# Editing a nanobody against a GNAT family N-acetyltransferase

How can a small binding surface accommodate both charge and grease? This site on a GNAT family N-acetyltransferase mixes arginines and a glutamate with aromatic rings and small nonpolar side chains. A nanobody settling here must compensate the polar groups it takes out of water while fitting the shapes between them.

Target sequence: MTYALTHDHALRRFDLAQDGVPVAHALYEERGDRLAIYHTEVDRTLRGRGVGAELVSRVLDEVRSTGKSVIPACAYVRSFIADNPEYGDLVA

Starting nanobody: EVKLVESGGGLVQPGGSLRLSCAASGSTSSILVLGWYRQTPGKQRDLVADIITSGATEYGDSVKGRFTISRDNTKNTVYLQMNSLKPEDTAVYYCYGMSEDVGEYWGQGTQVTVSS

Folding the sequences together gives this model.
């Protein structure tokens, strides 16, 4: 199985696909060089299978690669960062 | 510093309604997230609902369709309309806020009891 993340800058949206099938997405608002991630959603049939963690880890990795930071405006992202403190330096 | 002051909790019968309010005050110029968490004894605080300045909302799965969050940005006040209340909604409800500089703030909590 292969995950792929795409980033639609116009929609301020990240989409996660598994084997080409959309399985999750994240929405954000821009605050300068900070992305305020305010919503995450995982396909209901795939909940509890780690898809949410896959989505958020890939989004945060991309944010790091572009030199940006995040505002964790969504409860899931706040919880994820608390459980994965290696991403804590991205919170700005 | 931001201060959150809750009101509106109480005792209600199953199927009833309550409306919670939380006013944010203090020296901070903008509060990005306002919302509500709830906690029962021995458990972690769970998201009930939140709303950001643009109006986008987030709800916990167990309250979708029954609770409605709204926000008055000019007063930095958030409201939670709770309809069709169930005994399972019994909890201490905490107002939550996060500023744009990622400061987090909590109210003192208000008890909601749904009892047959």
């Amino acid at each position: 199985m292969t995950y792929a993340l795409t980033h639609d800058h116009a929609l301020r949206r990240f989409d996660l696909a598994q084997d080409g099938v959309p399985v999750a997405h994240a929405l954000y608002e821009e605050r300068g060089d900070r992305l305020a991630i305010y919503h995450t959603e995982v396909d209901r049939t795939l909940r509890g299978r780690g898809v949410g963690a896959e989505l958020v880890s890939r989004v945060l990795d991309e944010v790091r690669s572009t030199g940006k930071s995040v505002i964790p405006a969504c409860a899931y992202v706040r919880s994820f960062i608390a459980d994965n403190p290696e991403y804590g330096d991205l919170v700005a | 510093e931001v201060k959150l002051v809750e009101s509106g909790g109480g005792l209600v019968q199953p199927g009833g309604s309550l409306r919670l309010s939380c006013a944010a005050s203090g020296s901070t110029s903008s509060i990005l997230v306002l919302g509500w968490y709830r906690q029962t004894p021995g458990k972690q605080r769970d998201l009930v609902a939140d709303i950001i300045t643009s109006g986008a909302t987030e709800y916990g799965d167990s309250v979708k369709g029954r609770f409605t969050i709204s926000r008055d940005n000019t007063k930095n006040t958030v409201y939670l309309q709770m309809n069709s209340l169930k005994p399972e909604d019994t909890a201490v409800y905490y107002c939550y806020g996060m500023s744009e500089d990622v400061g987090e703030y909590w109210g003192q909590g208000t008890q909601v009891t749904v009892s047959s």

Numbering runs sequentially along each chain, without an antibody numbering scheme. All structures and effects described here are computed predictions, and none has been checked by experiment. Each variant is built on and compared with the template, the best design so far, which is initially the starting nanobody.

## p.Glu58Gln and p.Glu100Asp

The binder's CDR2 Glu58 packs against target Cys74 and hydrogen-bonds to the Ala75 backbone. Its CDR3 Glu100 forms a salt bridge with target Arg31 and a backbone hydrogen bond to Arg34. Together, the edits are predicted to be severely damaging. No reliable pose emerges, and either the lost charge at 58 or the shorter reach at 100 could be responsible.

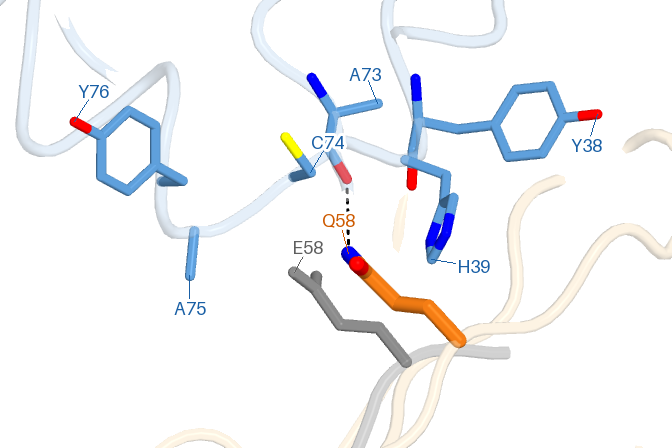
The p.Glu58Gln edit near target His39, Cys74 and Ala75, with the old side chain gray, the new one orange and target residues blue. Only one of the repeated predictions is pictured each time, with dashes for its possible hydrogen bonds; the text goes by what most predictions agree on, which may be fewer bonds.

## p.Tyr96Val

Binder Tyr96, in CDR3, both packs against and hydrogen-bonds to Arg78 on a target helix. With valine, predicted affinity is far lower. The complex has no dependable pose, plausibly because valine offers arginine neither a ring nor a hydroxyl.

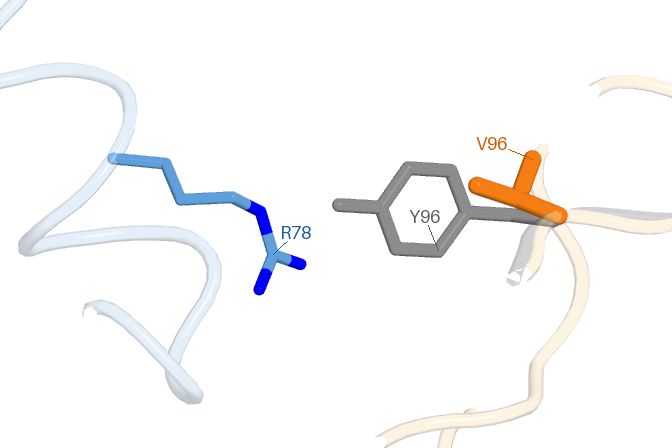
The p.Tyr96Val edit, overlaid on the template's pose beside target Arg78.

## p.Ile52Gly and p.Glu58Asp

In the binder's CDR2, Ile52 rests on target Tyr38, while Glu58 meets target Cys74 and Ala75. The modelled interaction gets much weaker. The binder's placement becomes uncertain: glycine removes a packing side chain and aspartate shortens an acidic one, but their effects cannot be separated here.

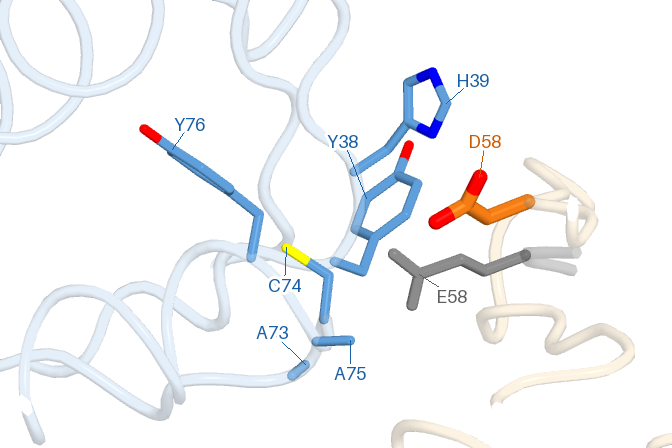
The p.Glu58Asp edit near target Tyr38, Cys74 and Ala75.

## p.Tyr96Ser

Serine replaces the binder tyrosine that engages target Arg78. A large predicted loss follows, with no credible pose. Keeping a hydroxyl seems insufficient without the ring that carries it outward and supplies packing.

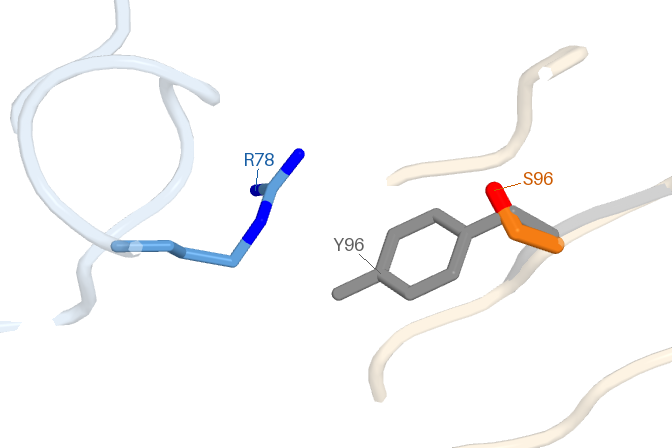
The p.Tyr96Ser edit and target Arg78, superimposed on the template's pose.

## p.Asp50Gly and p.Ser54Asp

Binder Asp50 forms a salt bridge with target Arg78, and binder Ser54 hydrogen-bonds to target Glu29. Predicted binding is much weaker for this CDR2 pair, and the pose is unresolved. Deleting a counter-charge and placing an acid beside another acid are both plausible causes.

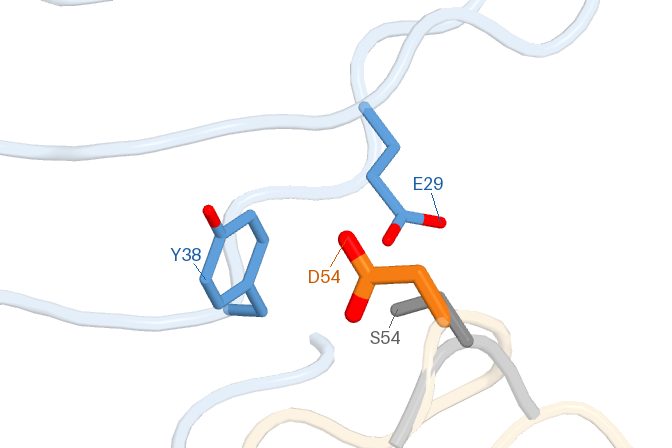
The p.Ser54Asp edit near target Glu29 and Tyr38, placed on the template's pose.

## p.Glu58Asp

This time binder Glu58, the partner of target Cys74 and Ala75, is shortened alone. The edit is predicted to be highly damaging, again leaving no trustworthy pose. Since the charge is preserved, reach probably matters. The earlier pairing therefore says little about glycine at 52.

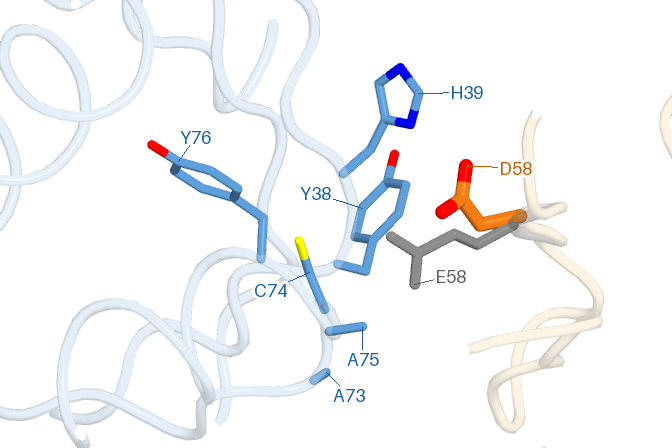
The p.Glu58Asp edit on the template's pose, near target His39, Cys74 and Ala75.

## p.Leu32Gln and p.Tyr96Glu

The binder's CDR1 Leu32 only grazes target Arg31, Ala36, Ile71 and Ala73, whereas its Tyr96 holds target Arg78. Predicted affinity falls steeply, and no convincing pose remains. Glutamate could in principle pair with arginine, but losing the ring may cost more. The glutamine may also contribute.

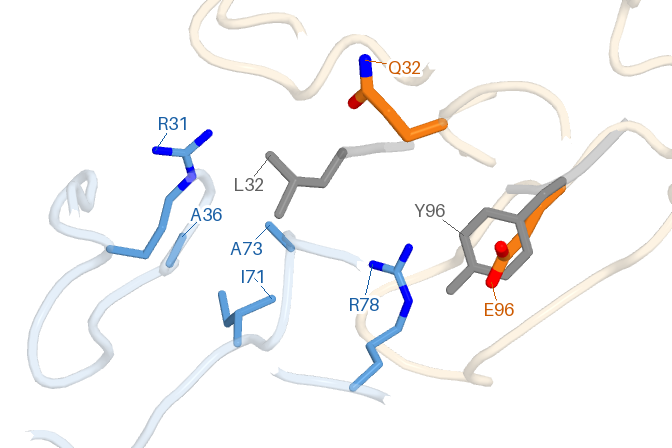
The p.Leu32Gln and p.Tyr96Glu edits on the template's pose, with target Arg31, Ile71 and Arg78.

## p.Val102Ile

Binder Val102, in CDR3, packs against target Pro72 and Val91. Adding one carbon brings a large predicted loss. Isoleucine retains target Val91 but exchanges Pro72 for Ile71 and Ala92. The fit may be sensitive to size, although these contacts do not explain so large an effect.

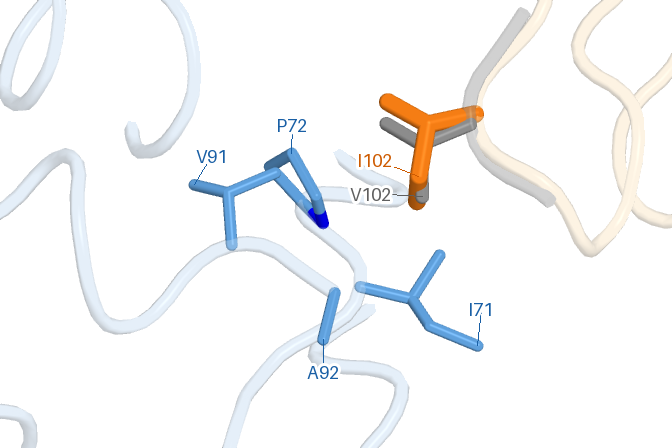
The p.Val102Ile edit among target Ile71, Pro72, Val91 and Ala92.

## p.Ser54Ile

The template still has Ser54, hydrogen-bonded to Glu29 on a target strand. Isoleucine is predicted to be advantageous, and this variant becomes the template. The new side chain packs against target Glu29 and Tyr38, while binder Val102 gains contact with target Ala92. Nonpolar packing may be worth more here than a hydrogen bond that water could also supply.

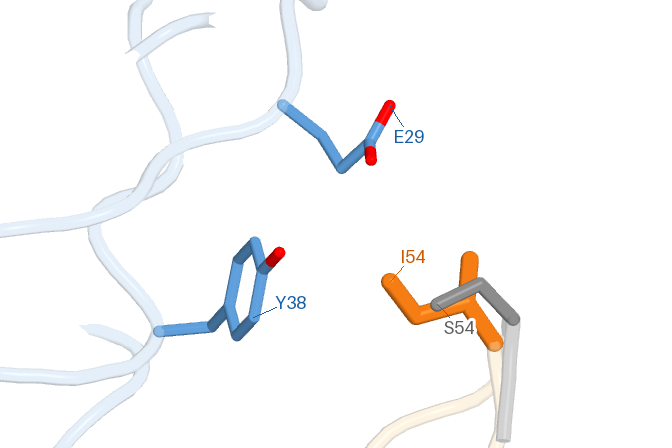
The p.Ser54Ile edit beside target Glu29 and Tyr38.

## p.Thr53Asp

The binder's CDR2 Thr53, initially hydrogen-bonded to target Arg31, only brushes it in the current template. With aspartate, the modelled interaction gets stronger, so the edit joins Ile54 in the template. Asp53 forms a salt bridge with that arginine. This apparently outweighs packing lost elsewhere, as binder Ile54, Met98 and Val102 release target Tyr38, Pro72 and Ala92, respectively.

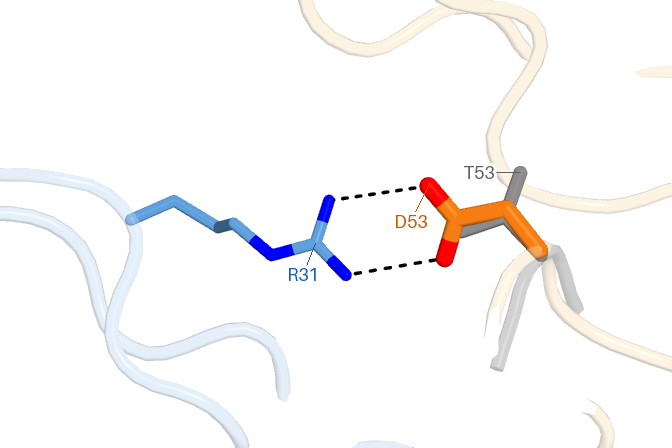
The p.Thr53Asp edit next to target Arg31.

## p.Ile52Arg

Binder Ile52 lies against the ring of target Tyr38. Predicted binding is far weaker with arginine, and no reliable pose is found. A long, charged side chain probably fits poorly where a compact hydrophobic one sat.

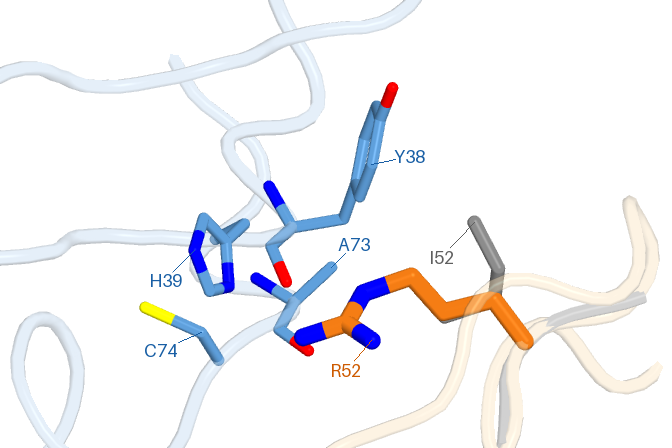
The p.Ile52Arg edit laid onto the template's pose, near target Tyr38 and His39.

## p.Glu58His

Binder Glu58 still contacts target Cys74 and the Ala75 backbone. Replacing it with histidine makes predicted affinity much lower. His58 gives up both contacts and merely skims target His39, suggesting that the ring cannot reproduce glutamate's flexible reach and hydrogen bonding.

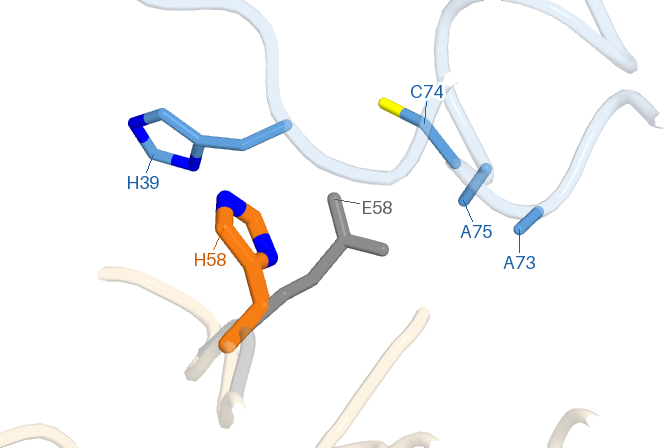
The p.Glu58His edit near target His39, Cys74 and Ala75.

## p.Glu104Trp

Glu104 in the binder's CDR3 makes only glancing contact with target Arg78. The tryptophan variant shows a large predicted loss. Yet Trp104 packs against that arginine, and binder Lys64 is no longer near the like-charged target Arg47. These contacts do not explain the result, though removing an acid near Arg78 may matter.

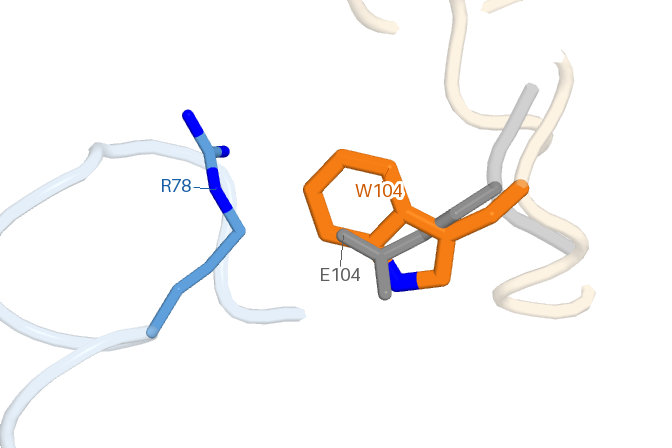
The p.Glu104Trp edit alongside target Arg78.

## p.Met98Trp

Binder Met98, in CDR3, packs against target Ala73. Tryptophan is predicted to be strongly damaging. It contacts target Ile71 and Pro72 instead, and binder Glu100 loses both its salt bridge to target Arg31 and its backbone bond to Arg34. The bulky ring probably displaces the loop, a cost not offset by separating binder Lys64 from target Arg47.

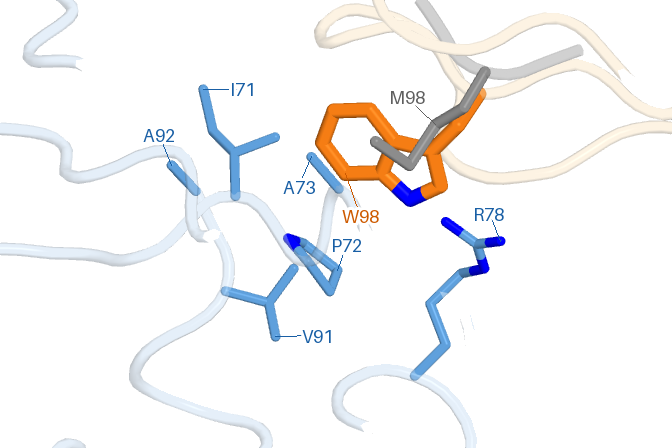
The p.Met98Trp edit near target Ile71, Pro72 and Ala73.

## p.Asp50Glu and p.Glu100Leu

Binder Asp50 pairs with target Arg78. Binder Glu100 now forms salt bridges with target Arg31 and Arg34, plus its backbone bond to the latter. The two edits yield a predicted gain, and both enter the template.

Glu50 keeps the salt bridge, while Leu100 packs against target Arg31 and preserves the backbone bond. Binder Glu58 leaves target Cys74 and Ala75 to pack against and hydrogen-bond with His39. With binder Asp53 already pairing with target Arg31, the charge at 100 may be dispensable, but neither edit can be credited alone.

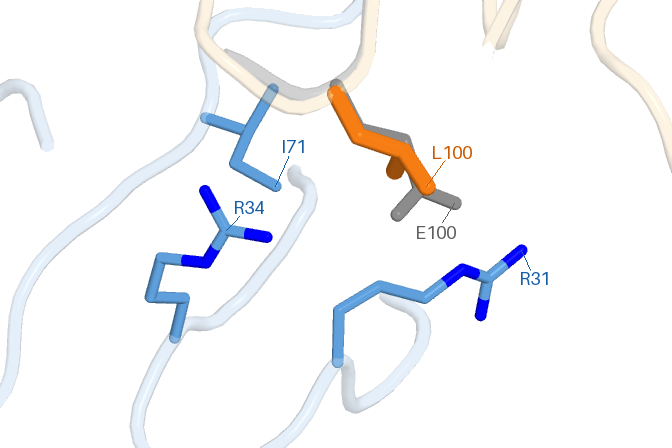
The p.Glu100Leu edit with target Arg31, Arg34 and Ile71.

## p.Tyr96Val

In the updated template, binder Tyr96 still packs against and hydrogen-bonds to target Arg78. Valine again makes the modelled interaction much weaker. It has no persistent target contact, and binder Leu32, Asp61 and Val102 lose their contacts with target Ile71, Arg47 and Pro72, respectively. The tyrosine thus seems to steady the wider interface.

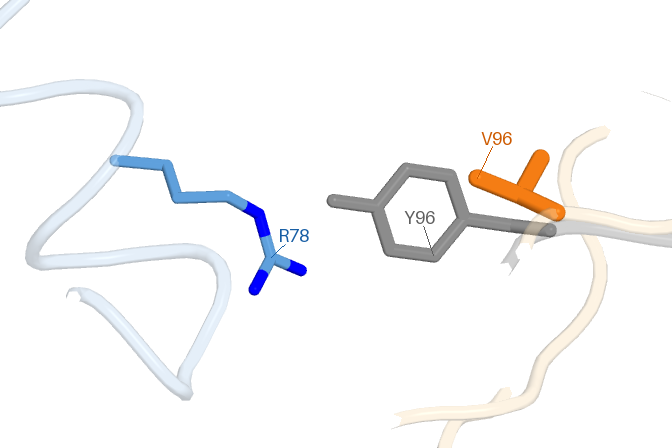
The p.Tyr96Val edit opposite target Arg78.

## The resulting design

The best design overall carries p.Asp50Glu, p.Thr53Asp, p.Ser54Ile and p.Glu100Leu. Its predicted binding is far stronger than that of the starting nanobody, and its interface is modelled with confidence.

Final nanobody: EVKLVESGGGLVQPGGSLRLSCAASGSTSSILVLGWYRQTPGKQRDLVAEIIDIGATEYGDSVKGRFTISRDNTKNTVYLQMNSLKPEDTAVYYCYGMSLDVGEYWGQGTQVTVSS

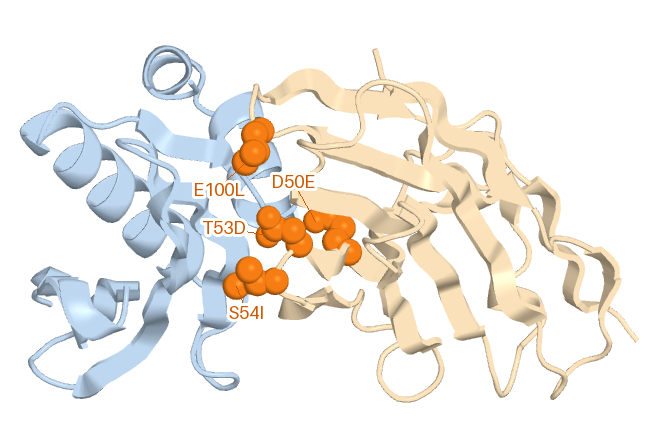
The whole final complex, with the target pale blue, the binder pale orange and side chains that differ from the start as orange spheres.

## What this target wants

The predictions favor surrounding target Arg78 with binder Tyr96, an acid at 50 and a hydrogen bond from framework Tyr37. Target Arg31 suits aspartate at binder position 53, and leucine at 100 is favored when introduced with Glu50. Position 58 prefers glutamate to aspartate or histidine, although its partner can shift. Framework Asp61 pairs with target Arg47, but neither it nor Tyr37 is tested by an edit.

Around these polar contacts, the models favor nonpolar side chains of moderate size: binder Ile52 and Ala56 on target Tyr38, Ile54 on Glu29, Leu32 on Ile71, Val33 and Met98 on Ala73, and Val102 on Pro72 and Val91. They argue against small replacements for binder Tyr96, shortening Glu58, arginine at 52, and extra bulk at 98, 102 or 104, even when it creates new contacts.